A helical minibinder against ribosomal RNA small subunit methyltransferase G

The binder covered a surface formed by the target's N-terminal stretch, a neighboring helix, and a strand and loop near its C-terminus, where small and nonpolar side chains lay beside acidic ones. The target was ribosomal RNA small subunit methyltransferase G from Actinomycetota, and the binder had 79 residues. All structures and outcomes described here were computed, and none was measured.

Target sequence: MTNVSRETAVLTAYPEAKTGLTNFARILETTAIERGLLGPGEAPKVWDRHIGNSIVLETLIPEGCSLIDIGTGAGLPGIALGIIRPDLAVRLIEPKQRGVEFLEETINLLGLTNIQIHRARAEEMHGQLVADVVTARAVASVAQLIAWGEPLMEHHGKLVLLKGEKADIELAEAKPTMRKHGLILDEVVFLGEGLLLEPTRAVVLNRK

Starting binder: DEKEVLKFFEENIEKMRNAKNYSARDLQRQYRRFKALFRVLNEPGFSEKFPDLKKDFEKELKKFEKKVKKEMKKAKKKR

Predicted complex (target, then binder):
């Protein structure tokens, strides 16, 4: 019995992004690992756990909106979304110079024109940058991601967090922070049915 | 490879058949994704190679659409 590779699944579902996603996958499997932005064991998981988990967020992102990716690292989810959604205005926030260098090289190699990079910590962009959707995949608590992300949200914006199995515990602990920032839980959603081996969990927070 | 592509669409037909829903919003989101896959299947190169697959996918998509409309109606009554 032949299992469908996640490369085939993703490229079949996003045929117009085939070249961009293939080239990005190769950059993730080589350069990102060489520069320590992904662990060596991540190479066989790139199509499912990195590209696939990133692109399924697109169903939460309205057409033509602006998007901020906090602590984007190897460009996930921000670059992956920028590849499949050229209609988005993507802003990547990355504090480390080596990370910014990787992101600039990657964007240039992929020929992407809808992505801007800000070398900054998220707090440094407060009051300077806002977006319709703010995303984060960084390893941090929900409370911390709210503190970083809420000031970057447009008035009717939303915060979309990629979270693991401890999401419910982190949400419970974040209730005081949610109240302080005027955010409410919209939904905990599982994305990627029929595309991913295991669905991606996203936490969606709206302004009250 | 064509064999993997065919298998991918067959797997998604099974997902539509066996869909478990937890909310009208989840079903709507799933429906939009399945519709996007159907548009890929309707591209000239695909539709010519896999006519039976297109028919099967469309049949299941119509059933799924009815489920979505039913759950949307229930959600509006609870408002």
């Amino acid at each position: 019995m032949t299992n469908v590779s996640r490369e085939t699944a993703v490229l079949t579902a996003y045929p117009e992004a085939k070249t961009g996603l293939t080239n990005f996958a190769r950059i993730l499997e080589t350069t990102a690992i060489e520069r320590g932005l992904l662990g060596p064991g991540e190479a066989p998981k790139v199509w499912d756990r990195h590209i696939g988990n990133s692109i399924v967020l697109e169903t939460l992102i309205p057409e033509g909106c602006s998007l901020i990716d906090i602590g984007t690292g190897a460009g996930l989810p921000g670059i992956a979304l920028g590849i499949i959604r050229p209609d988005l205005a993507v802003r990547l926030i990355e504090p480390k110079q080596r990370g910014v260098e990787f992101l600039e090289e990657t964007i240039n190699l992929l020929g992407l024109t809808n992505i801007q990079i800000h070398r900054a910590r998220a707090e440094e962009m407060h009051g300077q940058l806002v977006a319709d959707v703010v995303t984060a995949r960084a390893v941090a608590s929900v409370a911390q991601l709210i503190a970083w992300g809420e000031p970057l949200m447009e008035h009717h914006g939303k915060l979309v967090l990629l979270k693991g199995e401890k999401a419910d515990i982190e949400l419970a602990e974040a209730k005081p922070t949610m109240r302080k920032h005027g955010l409410i839980l919209d939904e905990v959603v599982f994305l990627g049915e029929g595309l991913l081996l295991e669905p991606t969990r996203a936490v969606v927070l709206n302004r009250k | 490879d064509e064999k993997e592509v065919l298998k991918f669409f067959e797997e998604n037909i099974e997902k539509m058949r066996n869909a478990k829903n937890y909310s009208a919003r989840d079903l709507q989101r799933q429906y939009r994704r399945f519709k996007a896959l159907f548009r890929v299947l309707n591209e000239p190169g695909f539709s010519e190679k896999f006519p039976d697959l297109k028919k099967d996918f469309e049949k299941e998509l119509k059933k799924f659409e009815k489920k979505v409309k039913k759950e949307m109606k229930k959600a509006k009554k609870k408002r």

At the outset, the binder's first helix lay against the target's N-terminal stretch and the loop around its Gly194. The second helix ran from target Asp186 and Glu187 across to Ala13 and Pro15. Each mutant was compared with the parent sequence, meaning the best design up to that point.

The binder bearing Arg25→Glu and Arg33→Lys was predicted to stick to the target far worse than the parent sequence. Both arginines sat in the second helix: Arg25 had formed salt bridges with target Asp186 and Glu187, and Arg33 had hydrogen-bonded to the backbone of target Glu193. The mutant could not be placed reliably. A glutamate facing two carboxylates was a plausible cause, but the swaps were not separated.

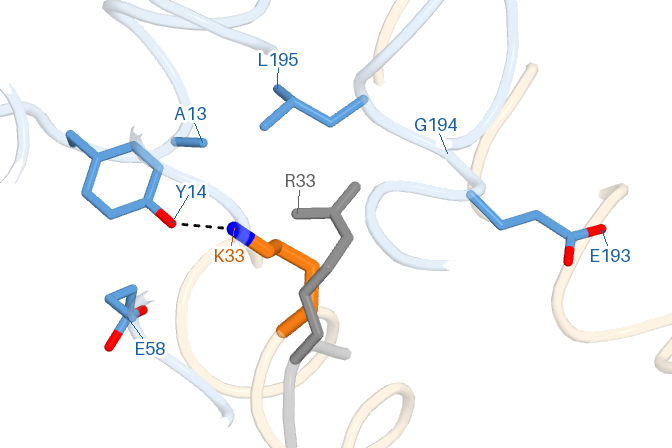
Arg33→Lys near target Glu193, Gly194 and Leu195, with the old side chain gray, the new one orange and target residues blue. Dashes in these pictures mark polar contacts in a single prediction; the description keeps to bonds found in a majority of the models.

Versus the parent sequence, the Phe8→Leu mutant was probably a much weaker binder. From the first helix, the phenylalanine ring had nestled against target Val4, Ala9, Thr12 and Leu195. With leucine, no dependable binding arrangement emerged. Leucine is also hydrophobic, so the ring's size and flat shape likely mattered.

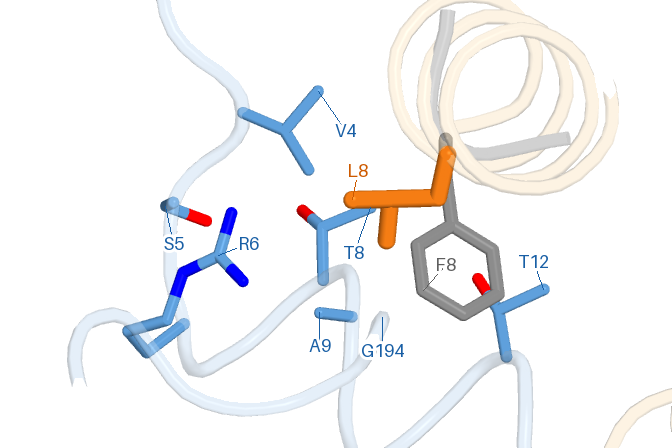
Phe8→Leu, laid onto the earlier design's pose, near target Val4, Ala9 and Thr12.

The mutant with Phe8→Gln and Asn12→Ala was expected to show far weaker binding than the parent sequence. It put a polar amide in place of the ring and removed the first-helix asparagine's hydrogen bond to the backbone of target Gly194. Its position on the target was uncertain. Losing Phe8 might have sufficed, leaving the importance of Asn12 unresolved.

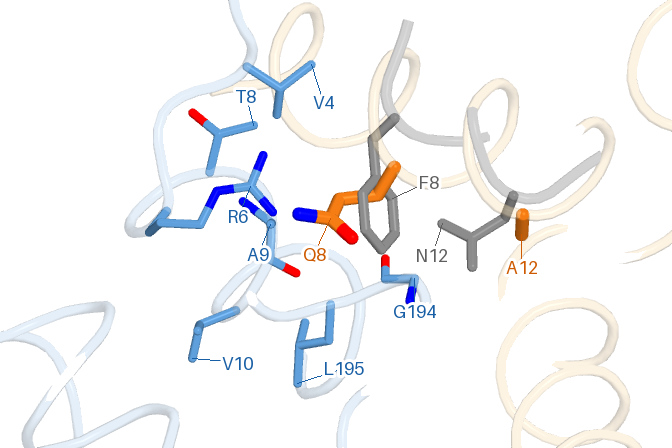
Phe8→Gln and Asn12→Ala, laid onto the earlier design's pose, near target Val4, Ala9, Gly194 and Leu195.

Glu4→Thr seemed to hurt predicted binding badly. Near the start of the first helix, Glu4 had hydrogen-bonded to target Ser5, including its backbone, and to Thr8. The mutant yielded no trustworthy complex. Threonine is short and uncharged, and probably could not reach the several donors that one carboxylate had satisfied.

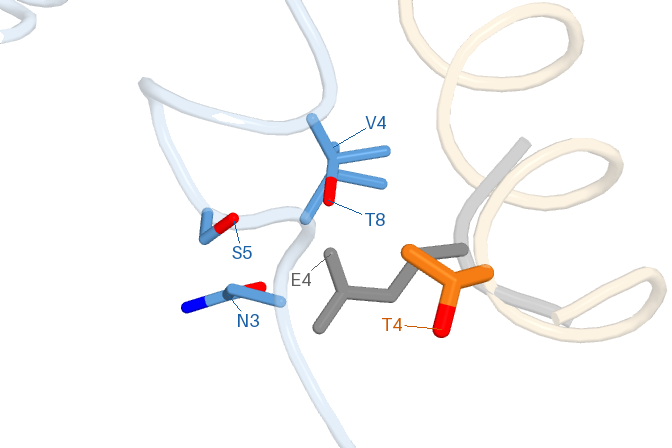
Glu4→Thr beside target Val4, Ser5 and Thr8.

The binder bearing Ala36→Arg was predicted to hold the target better than the parent sequence. Alanine at this second-helix position had made no lasting contact, whereas arginine lay against target Tyr14. The long side chain apparently bridged an unused gap, bringing positive charge toward an acidic area. This mutant became the parent sequence.

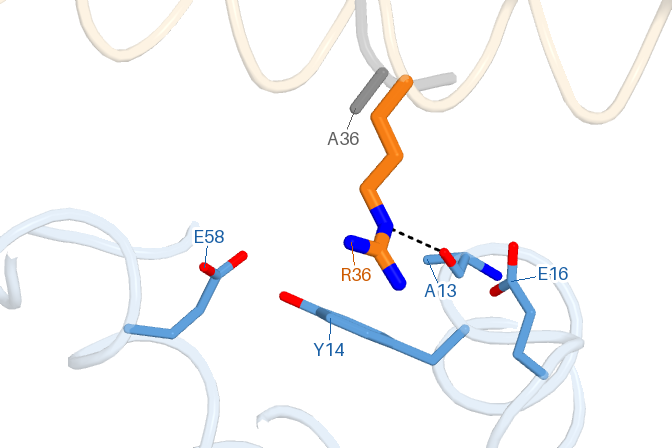
Ala36→Arg near target Ala13, Tyr14, Glu16 and Glu58.

Against that parent sequence, the Lys15→Leu mutant was probably the stronger binder. Lysine, in the first helix, had touched target Glu193 and Gly194 and formed a salt bridge with the former. Leucine only rested against Glu193, but binder Tyr22 gained a hydrogen bond to that residue and binder Gln30 gained one to its backbone. Binder Arg25 also settled against target Glu187. These gains may have outweighed the lost salt bridge, and the swap was carried forward.

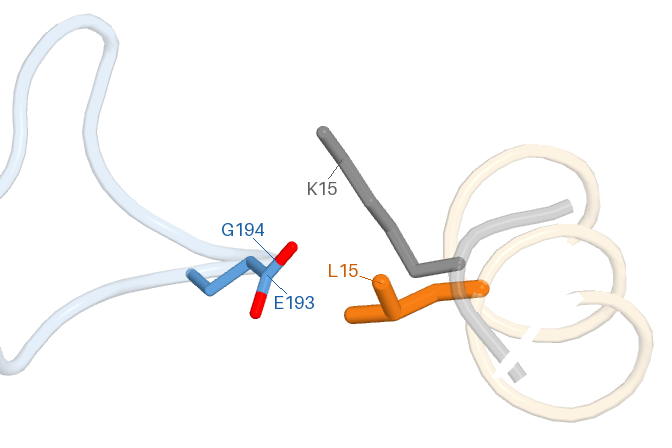
Lys15→Leu beside target Glu193 and Gly194.

The Leu37→Phe mutant was expected to bind much more weakly than the parent sequence. Both side chains touched target Ala13 from the second helix. Elsewhere, binder Phe8 lost contact with target Val4, binder Arg33 lost its packing against target Gly194, and binder Gln30 moved its hydrogen bond from the backbone to the side chain of target Glu193. The bulkier ring may have nudged the binder out of position, though these shifts hardly explained so large a drop.

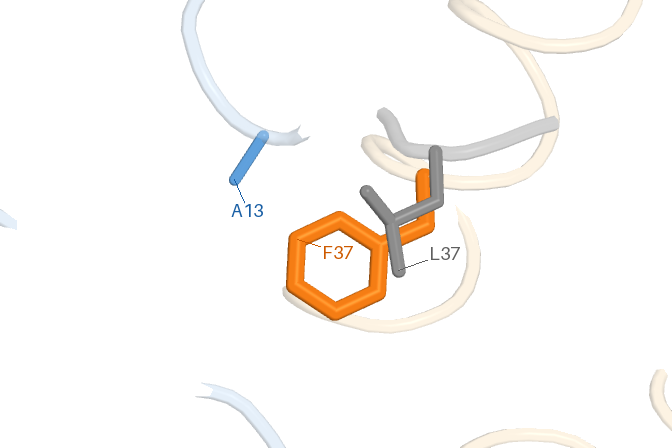
Leu37→Phe beside target Ala13.

Together, Phe8→Ala and Arg25→Ala seemed very damaging to predicted binding. One removed the ring from the target's nonpolar patch, and the other removed the charge paired with target Asp186 and Glu187. No convincing placement was found. Neither swap could be blamed alone, although the result agreed with the earlier changes at both positions.

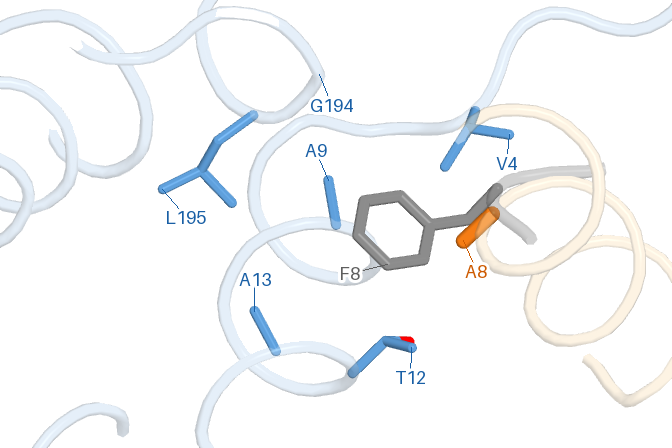
Phe8→Ala near target Val4, Ala9, Thr12 and Leu195.

The binder bearing Lys7→Gln was predicted to stick about as well as the parent sequence. In the first helix, lysine had leaned on target Thr2 and Val4, and glutamine kept only the Val4 contact. The positive charge and the Thr2 contact thus appeared dispensable. Lys7 stayed.

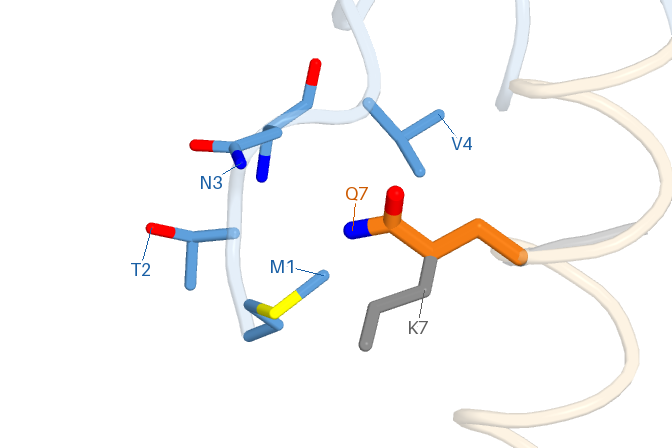
Lys7→Gln near target Thr2 and Val4.

Compared with the parent sequence, the Lys3→Glu mutant was probably an equally good binder. Neither side chain at this first-helix position engaged the target consistently, which likely explained why reversing the charge mattered so little. The swap was not kept.

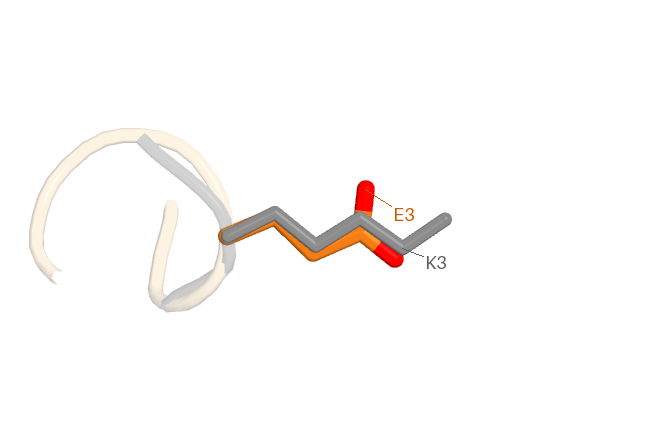
Lys3→Glu, with no target residue close enough to be drawn.

The mutant combining Lys7→Gln and Lys67→Glu was expected to bind on par with the parent sequence. Glutamine again touched only target Val4, and position 67, in the fourth helix, had no steady partner before or after. Binder Phe8 slipped off target Val4, while binder Asp26 no longer sat close to the like-charged target Glu187. These shifts were either minor or offsetting, and neither swap was retained.

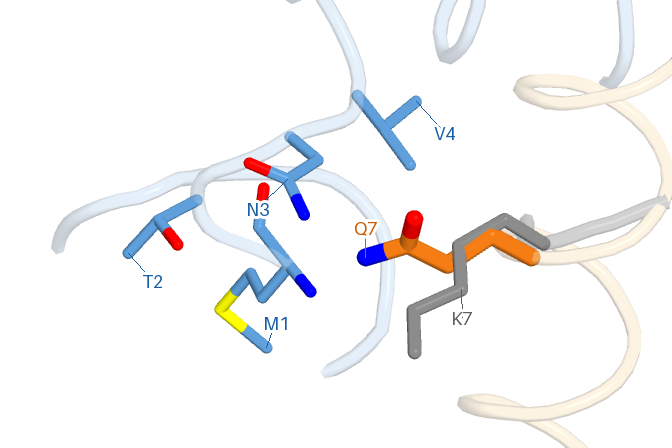
Lys7→Gln, from the double mutant, near target Thr2 and Val4.

Arg32→Lys with Arg36→Ile seemed to hurt predicted binding. Arg32, in the second helix, had only grazed target Thr59, and lysine made no regular contact. In the parent sequence, Arg36 by then hydrogen-bonded to target Tyr14 and the Ala13 backbone and formed a salt bridge with target Glu58. Isoleucine merely brushed Ala13. Losing that polar network was the likelier cause, though the swaps were tested only together. The parent sequence was unchanged.

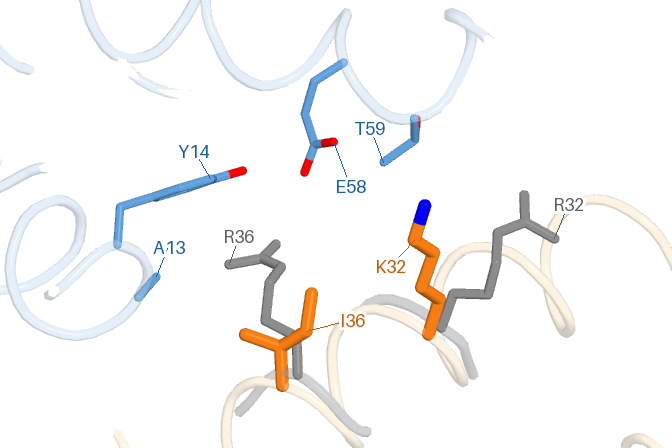
Arg32→Lys and Arg36→Ile near target Ala13, Tyr14, Glu58 and Thr59.

The binder bearing Asp26→Glu was predicted to hold the target about as well as the parent sequence. The second-helix aspartate had sat near the like-charged target Glu187. Glutamate avoided that encounter but found no partner, and binder Arg25 lost its packing against Glu187. Any relief from repulsion was apparently small or cancelled out, and the swap was dropped.

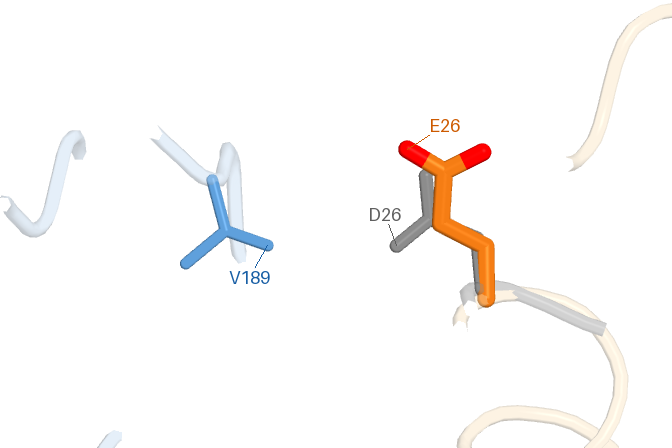
Asp26→Glu near target Val189.

Versus the parent sequence, the mutant with Lys3→Glu and Asp52→Glu was probably just as good a binder. Neither position, in the first and fourth helices respectively, had a lasting target contact before or after. Both seemed peripheral to the interface, and neither swap was carried forward.

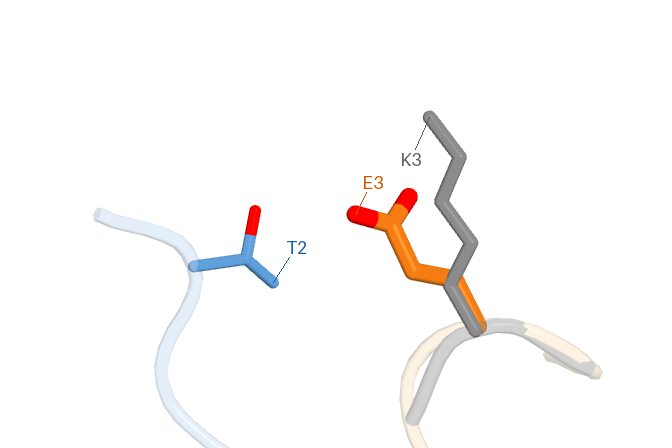
Lys3→Glu, from the double mutant, near target Thr2.

The mutant with Asp26→Lys and Arg33→Phe was expected to bind more strongly than the parent sequence. Lys26 replaced the like-charge encounter with a salt bridge to target Glu193. Phe33 gave up arginine's hydrogen bond to that residue's backbone but lay against both Gly194 and Leu195 of the target. Binder Arg36 gained a salt bridge with target Glu16 and lost its hydrogen bond to Tyr14. Better charge matching and wider nonpolar contact could each have contributed, and both swaps were kept.

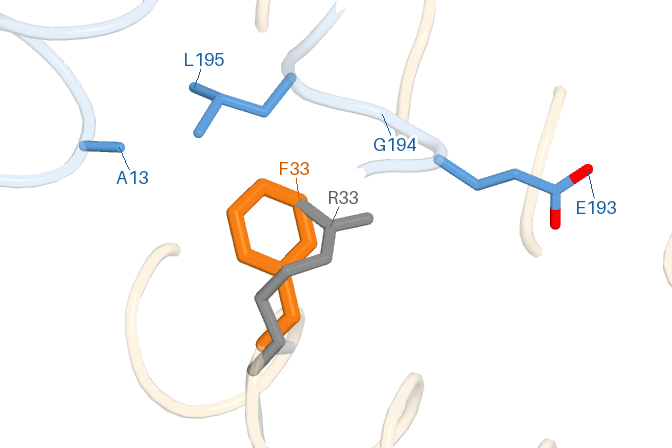
Arg33→Phe near target Glu193, Gly194 and Leu195.

That mutant was the best design overall. It carried Lys15→Leu, Asp26→Lys, Arg33→Phe and Ala36→Arg, had a confidently modelled interface, and was predicted to bind far better than the starting binder.

Final binder: DEKEVLKFFEENIELMRNAKNYSARKLQRQYRFFKRLFRVLNEPGFSEKFPDLKKDFEKELKKFEKKVKKEMKKAKKKR

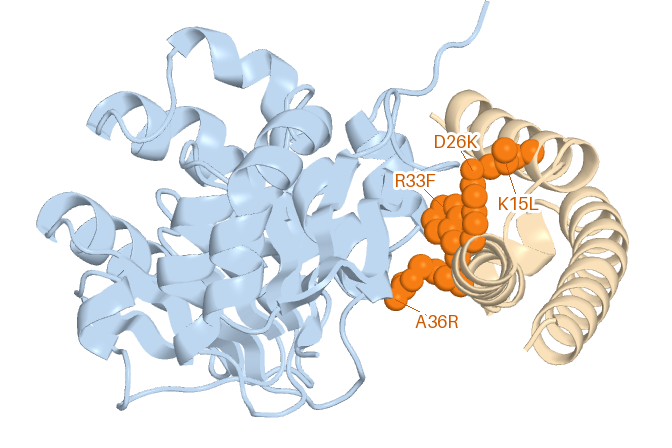
The whole final complex, with the target pale blue, the binder pale orange and side chains that differ from the start as orange spheres.

On the binder's first helix, the predictions favored phenylalanine at position 8 for the target's Val4, Ala9, Thr12 and Leu195, and glutamate at 4 for its Ser5 and Thr8. Leucine was preferred to lysine at 15, beside target Glu193. On the second helix, they favored arginine at 36, reaching target Tyr14, Glu16 and Glu58, and leucine at 37, against target Ala13. Paired swaps also supported arginine at 25, facing target Asp186 and Glu187, and lysine at 26 together with phenylalanine at 33, along the target's Glu193 to Leu195 loop.

Binder positions 3, 7, 52 and 67 tolerated the swaps tried. The predictions argued against shrinking Phe8, shortening Glu4 or enlarging Leu37 and, less directly, against removing the positive charges at 25 and 36 that faced the target's acidic residues.